# Fitting a nanobody to a bacterial ACT domain-containing protein

This site on a bacterial ACT domain-containing protein mixes acidic and basic side chains with hydrophobic patches and exposed backbone. A binder has to accommodate both charges while replacing the hydrogen bonds that water would otherwise supply.

Target: MAYQVVVFAENRPGRLEKITGVLAEAGINIRAITIASSDRFGVVKLLVDRPTDAVARLKEAGLSASLQEVLALPMEDRPGGLHKVLQVFADKGINLRDAYGFVEESGRRAILVVEVDDLEGAERSLADDRLYSL

Starting nanobody: EVQLVESGGGLVQAGGSLRLFCAASGFTVSDVTMAWLRQAPGKRREWVALIYIDGKARYADSVKDRFTISRDNAKNTVSLQMNSLKPEDTAIYFCARFHDYYIDLWGQGTQVTVSS

Predicted starting complex, target first:
């Protein structure tokens, strides 16, 4: 069970600088960042080492921040590593609404972060699979 | 063996108070981030309170100013003082250990029921 920080912001210059500046002043380390944007607005998604503190600090700065529960799954950092994880999702009929990955340890371990329709159902379905414990 | 065991749940009248305890074994609670989460019937689980290694506490908006998380390093426990309880606080309460952005250890949960 993992938490990402979600910030809704206008798609304009300086929004990321402000968000990351708040976290830097709070001493909060960013493990991963991704952005899903449309015309005027976007969603900035962050994995951080202190997610509840990050949300509190971002709210204090006037930003629209929240916590979102997500799946975070280890995968091998080698050819086919992501594919093996996605084959399990396909075999179990788990639809991914959003995903991003990042390398945790080069050549050894990466993390896949996913958003799914039924988080609790997906956790139960994956519990029988030894590949997906952090 | 690494585990978390919650206690102190029960039935309480609205406006009342209750204190939950979480006993940790196999690790030291002051070396990690510890949290309380809850799950009401038919609802998603939600975080309630969290205490970082440096002792800083954070609370969900729904419980802020009513709940206090603390730890007792001599007993290796984490506790949740719950004041001004409301029927909406009825849930199974879980103690958890955070590692960075994810939970890597859960307790079994303790039931809290707030009657009107």
């Amino acid at each position: 069970m993992a938490y990402q920080v979600v910030v809704f912001a206008e798609n304009r210059p300086g929004r990321l600088e402000k968000i990351t500046g708040v976290l830097a002043e709070a001493g909060i380390n960013i493990r991963a960042i991704t952005i899903a944007s449309s015309d005027r607005f976007g969603v900035v998604k962050l994995l951080v080492d202190r997610p509840t503190d990050a949300v509190a600090r971002l709210k204090e700065a006037g930003l629209s921040a929240s916590l979102q529960e997500v799946l975070a799954l280890p995968m091998e950092d080698r050819p086919g590593g992501l594919h093996k994880v996605l084959q399990v999702f396909a075999d179990k009929g788990i639809n991914l609404r959003d995903a991003y990955g990042f390398v945790e340890e080069s050549g050894r371990r990466a993390i896949l972060v996913v958003e799914v329709d039924d988080l609790e159902g997906a956790e139960r379905s994956l519990a029988d699979d030894r590949l997906y414990s952090l | 063996e690494v585990q978390l065991v919650e206690s102190g749940g029960g039935l309480v009248q609205a406006g009342g108070s209750l204190r939950l305890f979480c006993a940790a074994s196999g690790f030291t609670v002051s070396d990690v981030t510890m949290a309380w989460l809850r799950q009401a019937p038919g609802k998603r689980r939600e975080w309630v309170a969290l205490i970082y290694i440096d002792g800083k506490a954070r609370y969900a908006d729904s419980v802020k100013d009513r709940f206090t998380i603390s730890r007792d390093n001599a007993k290796n426990t984490v506790s949740l003082q719950m004041n001004s309880l409301k029927p909406e606080d009825t849930a199974i309460y879980f103690c958890a250990r955070f590692h960075d952005y994810y939970i890597d250890l859960w307790g079994q949960g303790t039931q809290v029921t707030v009657s009107s």

Structures and outcomes alike are computed, with each change judged from a predicted interface and nothing measured. Numbering runs sequentially along each chain, without an antibody scheme. Every round alters the nanobody and is compared with the reference, the best design so far.

## The CDR loops

Round 1: What does Tyr52Phe/Ile103Thr do?

Result: The pair is predicted to be very harmful, and no reliable pose emerges. In the reference, CDR2's Tyr52 hydrogen-bonds to the target's Thr52 and Asp53, while CDR3's Ile103 pairs backbones with target Met1. The missing tyrosine hydroxyl may matter, but threonine could share the blame.

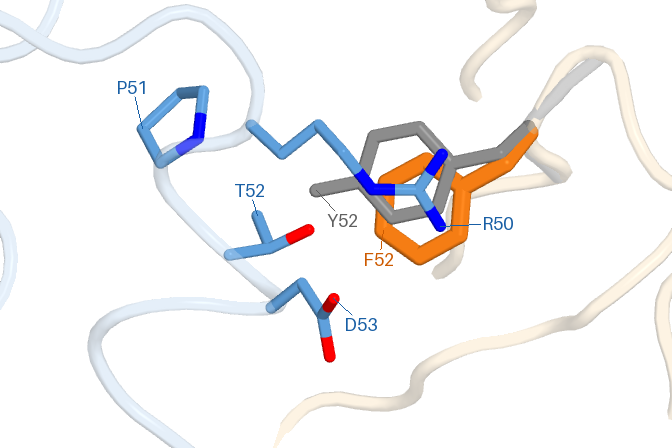
Tyr52Phe, overlaid on the reference pose near target Arg50, Thr52 and Asp53, with the old side chain gray, the new orange and target residues blue. In every panel, a dashed line is a polar contact in that particular model; the text counts only contacts that most of the models share.

Round 2: How does Asp54Val/Tyr102Trp fare?

Result: It is predicted to be strongly harmful, leaving the binder's placement uncertain. Valine cannot reproduce Asp54's salt bridge to target Arg50, and tryptophan may be too bulky where Tyr102 rests against target Ala2 and Leu134.

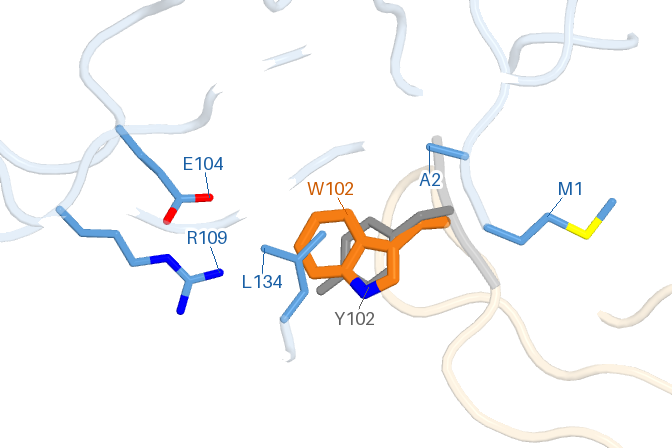
Tyr102Trp, overlaid on the reference pose near target Met1, Ala2 and Leu134.

Round 3: What follows from Asp31Asn/Asp100Glu?

Result: The combination is predicted to be helpful and becomes the reference. Glu100 keeps the salt bridge to target Arg31 and the packing against Asp49, but gives up a hydrogen bond to that residue's backbone. Its extra length may suit the bridge. Position 31 in CDR1 makes no lasting contact either way, so the contacts leave the gain unexplained.

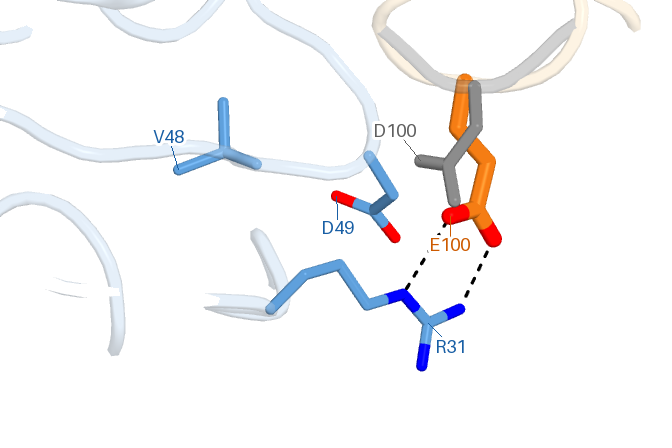
Asp100Glu beside target Arg31, Val48 and Asp49.

## The interface tyrosines and their neighbours

Round 4: What happens with Tyr52Asp/Arg58Thr?

Result: This is predicted to be very harmful. Asp52 trades the tyrosine's packing and hydrogen bonds for a negative charge near target Asp53. Arg58 lies along the target's Thr52, Asp53 and Ala56, whereas threonine only grazes Thr52. Salt bridges to target Asp53 from binder positions 56 and 58 also vanish, plausibly compounding the repulsion.

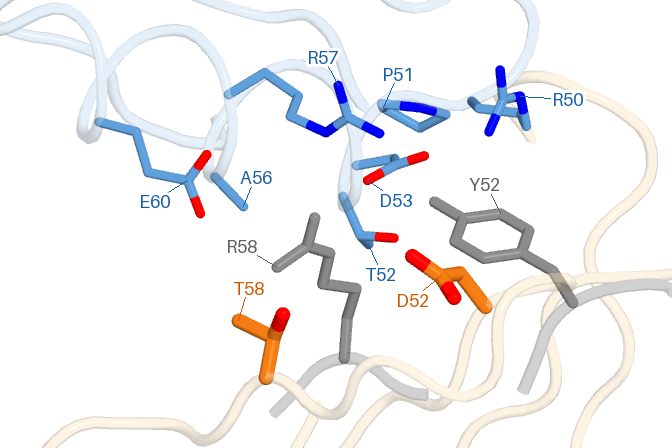
Tyr52Asp/Arg58Thr near target Arg50, Thr52, Asp53 and Ala56.

Round 5: What about Tyr52Val/Tyr102Asp?

Result: The change is predicted to be severely harmful, with no dependable pose. Valine lacks Tyr52's reach and hydroxyl, and aspartate brings charge to the nonpolar contact with target Ala2 and Leu134. Either could be responsible.

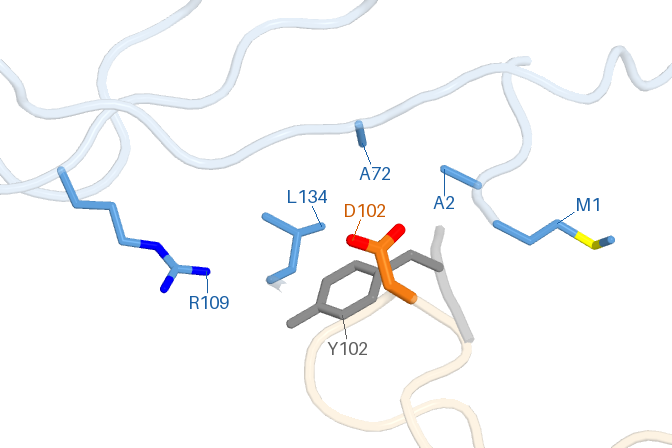
Tyr102Asp, overlaid on the reference pose near target Ala2 and Leu134.

Round 6: How does Tyr101His/Tyr102Asp compare?

Result: It too is predicted to be very harmful, and the complex cannot be placed with confidence. The reference's Tyr101 pairs backbones with target Tyr3 and leans on target Arg31 and Leu47. Shrinking two adjacent CDR3 rings to more polar side chains probably removes too much packing.

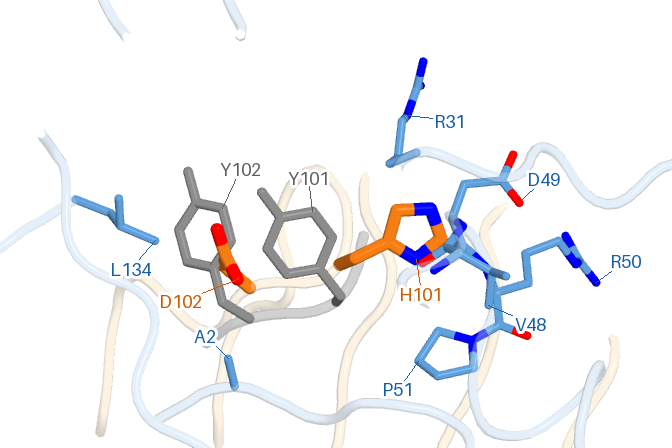
Tyr101His/Tyr102Asp, overlaid on the reference pose near target Ala2, Arg31 and Leu134.

Round 7: What is the effect of Tyr101His/Ile103Val?

Result: These substitutions are predicted to be strongly harmful. Yet both positions keep their contacts, and His101 adds a hydrogen bond to the backbone of target Val48. The binder's Tyr102 does lose touch with target Leu134, but that hardly explains so large a drop.

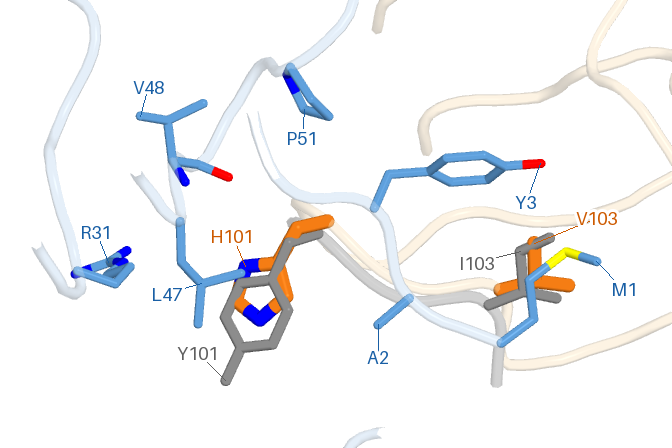
Tyr101His/Ile103Val near target Met1, Tyr3, Leu47 and Val48.

## CDR2 and the target helix

Round 8: What does Arg58Leu/Tyr102Asn do?

Result: The pair is predicted to be very harmful and yields no trustworthy pose. Leucine cannot form Arg58's salt bridge to target Asp53, and asparagine offers target Ala2 and Leu134 far less surface than a ring does.

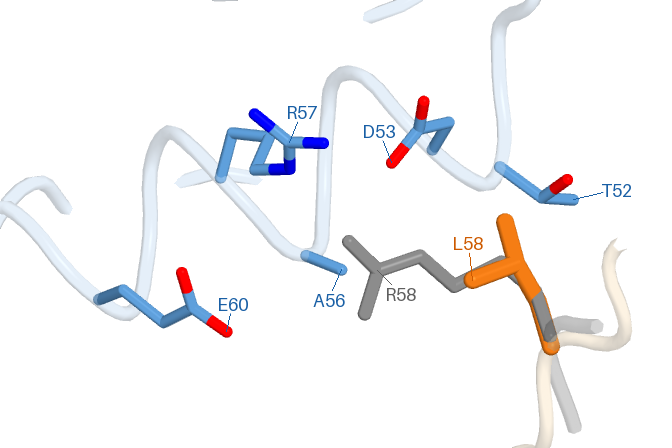
Arg58Leu near target Thr52, Asp53, Ala56 and Arg57.

Round 9: How does Val32Ala/Arg58Tyr fare?

Result: It is predicted to be helpful, and both substitutions join the reference. Tyr58 covers the target's Thr52, Asp53 and Ala56 as arginine does, with a hydrogen bond to Asp53 replacing the salt bridge. Removing a positive charge beside target Arg57 may outweigh that trade and the loss of binder Lys56's bridge to Asp53. Position 32 makes no steady contact, though it could act indirectly.

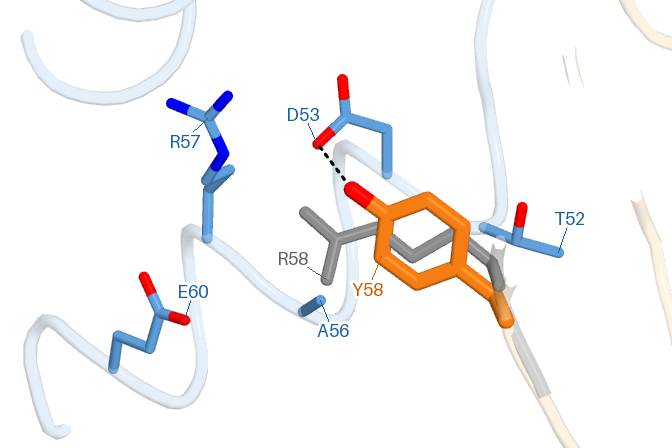
Arg58Tyr near target Thr52, Asp53, Ala56 and Arg57.

Round 10: What comes of Tyr52Phe/Ile103Pro?

Result: This pairing is predicted to be harmful. Phe52 still packs against target Arg50 and Asp53 but makes none of tyrosine's hydrogen bonds. Pro103 still touches target Met1 but, lacking an amide hydrogen, loses the backbone bond. Packing alone seems insufficient, although the two losses cannot be separated.

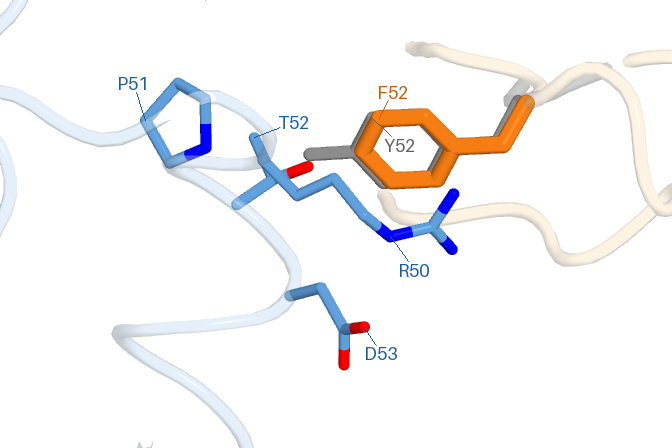
Tyr52Phe near target Arg50, Thr52 and Asp53.

## Around the target's Arg31 and Arg50

Round 11: What happens with Phe98Leu/Glu100Lys?

Result: The change is predicted to be severely harmful. Leu98 loses the ring's contact with target Tyr3. Lys100 gains a salt bridge to target Asp49, but sets a positive charge beside target Arg31, which glutamate attracts. The new bridge apparently cannot offset both costs.

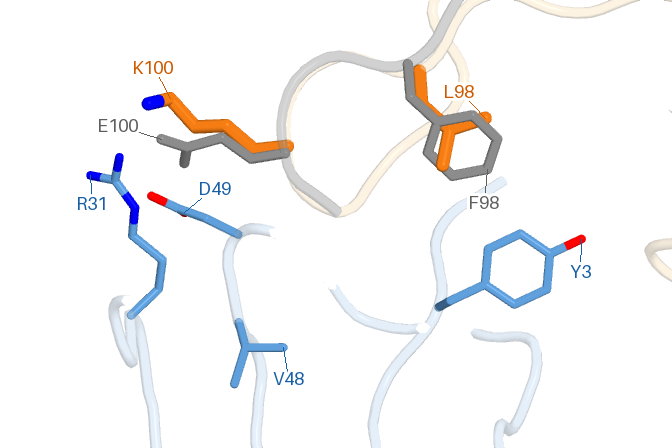
Phe98Leu/Glu100Lys near target Tyr3, Arg31 and Asp49.

Round 12: What about Asp54Ser/Tyr58Asp?

Result: It is predicted to be very harmful. Ser54 loses the salt bridge to target Arg50. Asp58 hydrogen-bonds to target Thr52 but gives up tyrosine's broad packing and its bond to Asp53, suggesting that a short side chain covers this helix poorly.

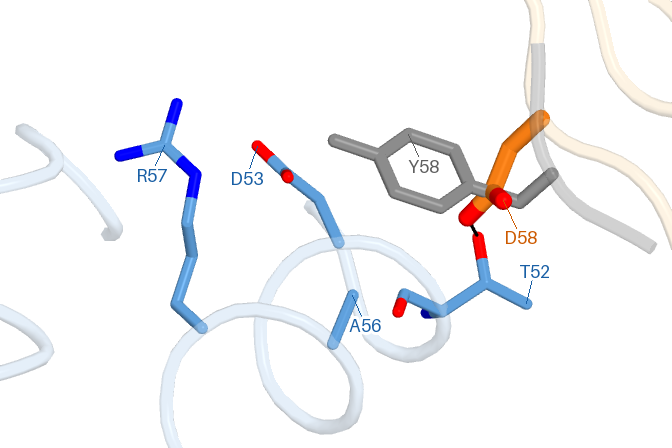
Tyr58Asp near target Thr52, Asp53 and Ala56.

Round 13: How does Asn31Asp/Glu100Asp compare?

Result: Undoing round 3 is predicted to be harmful. Asp100 keeps glutamate's contacts with target Arg31 and Asp49, binder position 31 stays out of steady contact, and framework Gln39 even gains a hydrogen bond to target Glu120. The outcome agrees with round 3, but the contacts supply no reason.

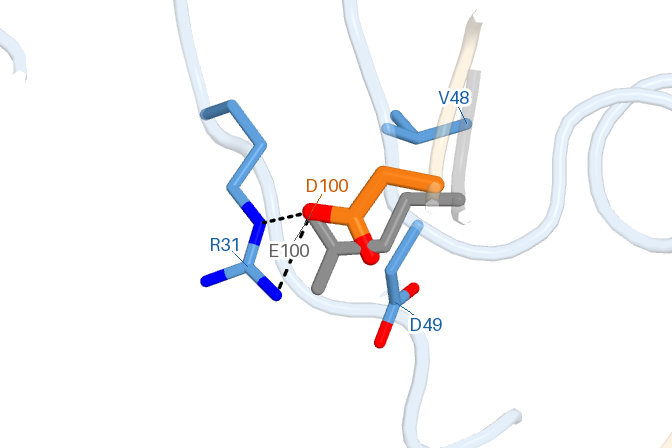
Glu100Asp beside target Arg31, Val48 and Asp49.

Round 14: What does Lys56Tyr/Tyr102Ile do?

Result: The combination is predicted to be harmful. Tyr56 removes a like charge near target Arg57 but only brushes Arg50. Ile102 loses target Leu134 and scarcely reaches Met1 and Ala2, while framework Arg44 loses its bridge to target Glu69. Looser packing around the target's N-terminus may be the cause.

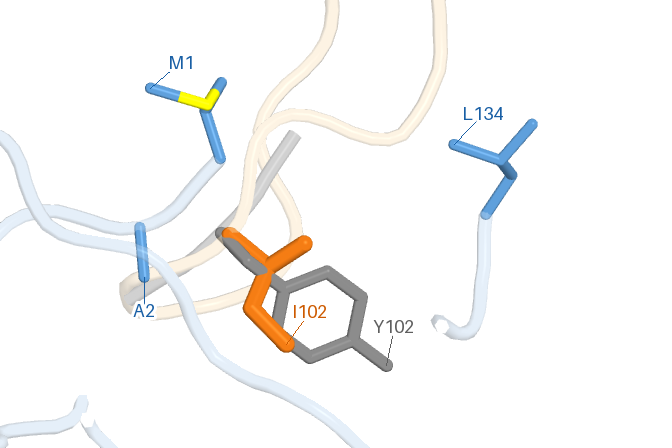
Tyr102Ile near target Met1, Ala2 and Leu134.

Round 15: What follows from Lys56Asp/Glu100Ala?

Result: This is predicted to be harmful. Asp56 exchanges proximity to target Arg57's like charge for a salt bridge to Arg50. Ala100, however, cannot bridge to target Arg31, and framework Arg44 parts from target Glu69 and Leu119. These losses plausibly outweigh the gain.

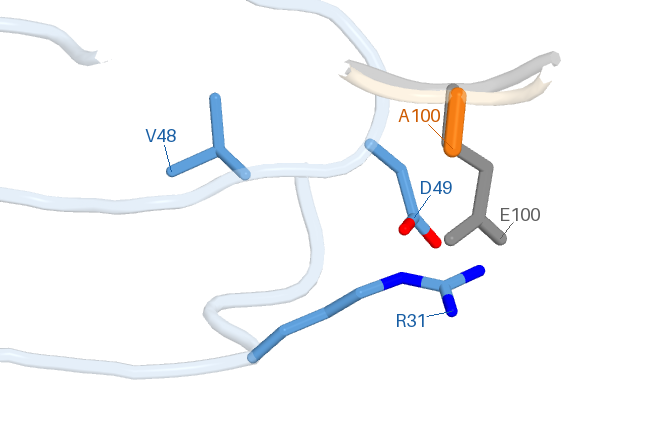
Glu100Ala beside target Arg31, Val48 and Asp49.

## What the target wants

The best design comes from round 9, carries Asp31Asn/Val32Ala/Arg58Tyr/Asp100Glu, and is predicted to be far better than the start.

Final nanobody: EVQLVESGGGLVQAGGSLRLFCAASGFTVSNATMAWLRQAPGKRREWVALIYIDGKAYYADSVKDRFTISRDNAKNTVSLQMNSLKPEDTAIYFCARFHEYYIDLWGQGTQVTVSS

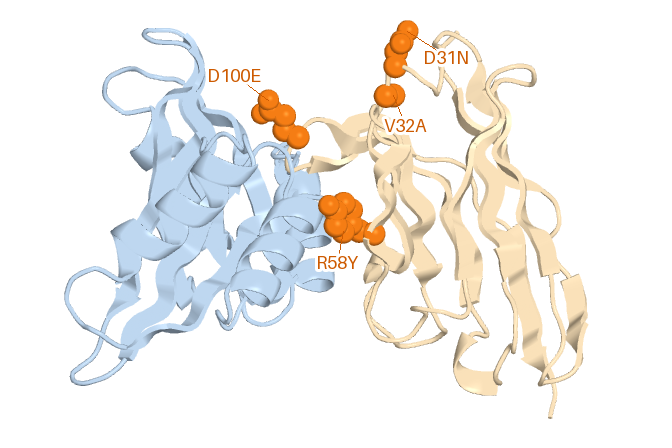
The final complex, with the target pale blue, the binder pale orange and side chains differing from the start as orange spheres.

Substitutions always come in pairs, so preferences at single positions remain inferences. In CDR2, the predictions favor tyrosines at 52 and 58, which pack and hydrogen-bond against the target's helix, and aspartate at 54 facing target Arg50.

In CDR3, they favor an acid at 100 for target Arg31, preferably glutamate alongside binder Asn31. Phe98, Tyr101 and Tyr102 supply aromatic packing, while Tyr101 and Ile103 pair backbones with the target's N-terminus. The untested framework contacts add packing through Leu37, Trp47 and Trp106, and salt bridges through Arg44, Arg45 and Asp61.

The predictions argue against replacing the interface rings, shortening position 58, putting proline at 103, or placing like charges beside target Asp53 or Arg31.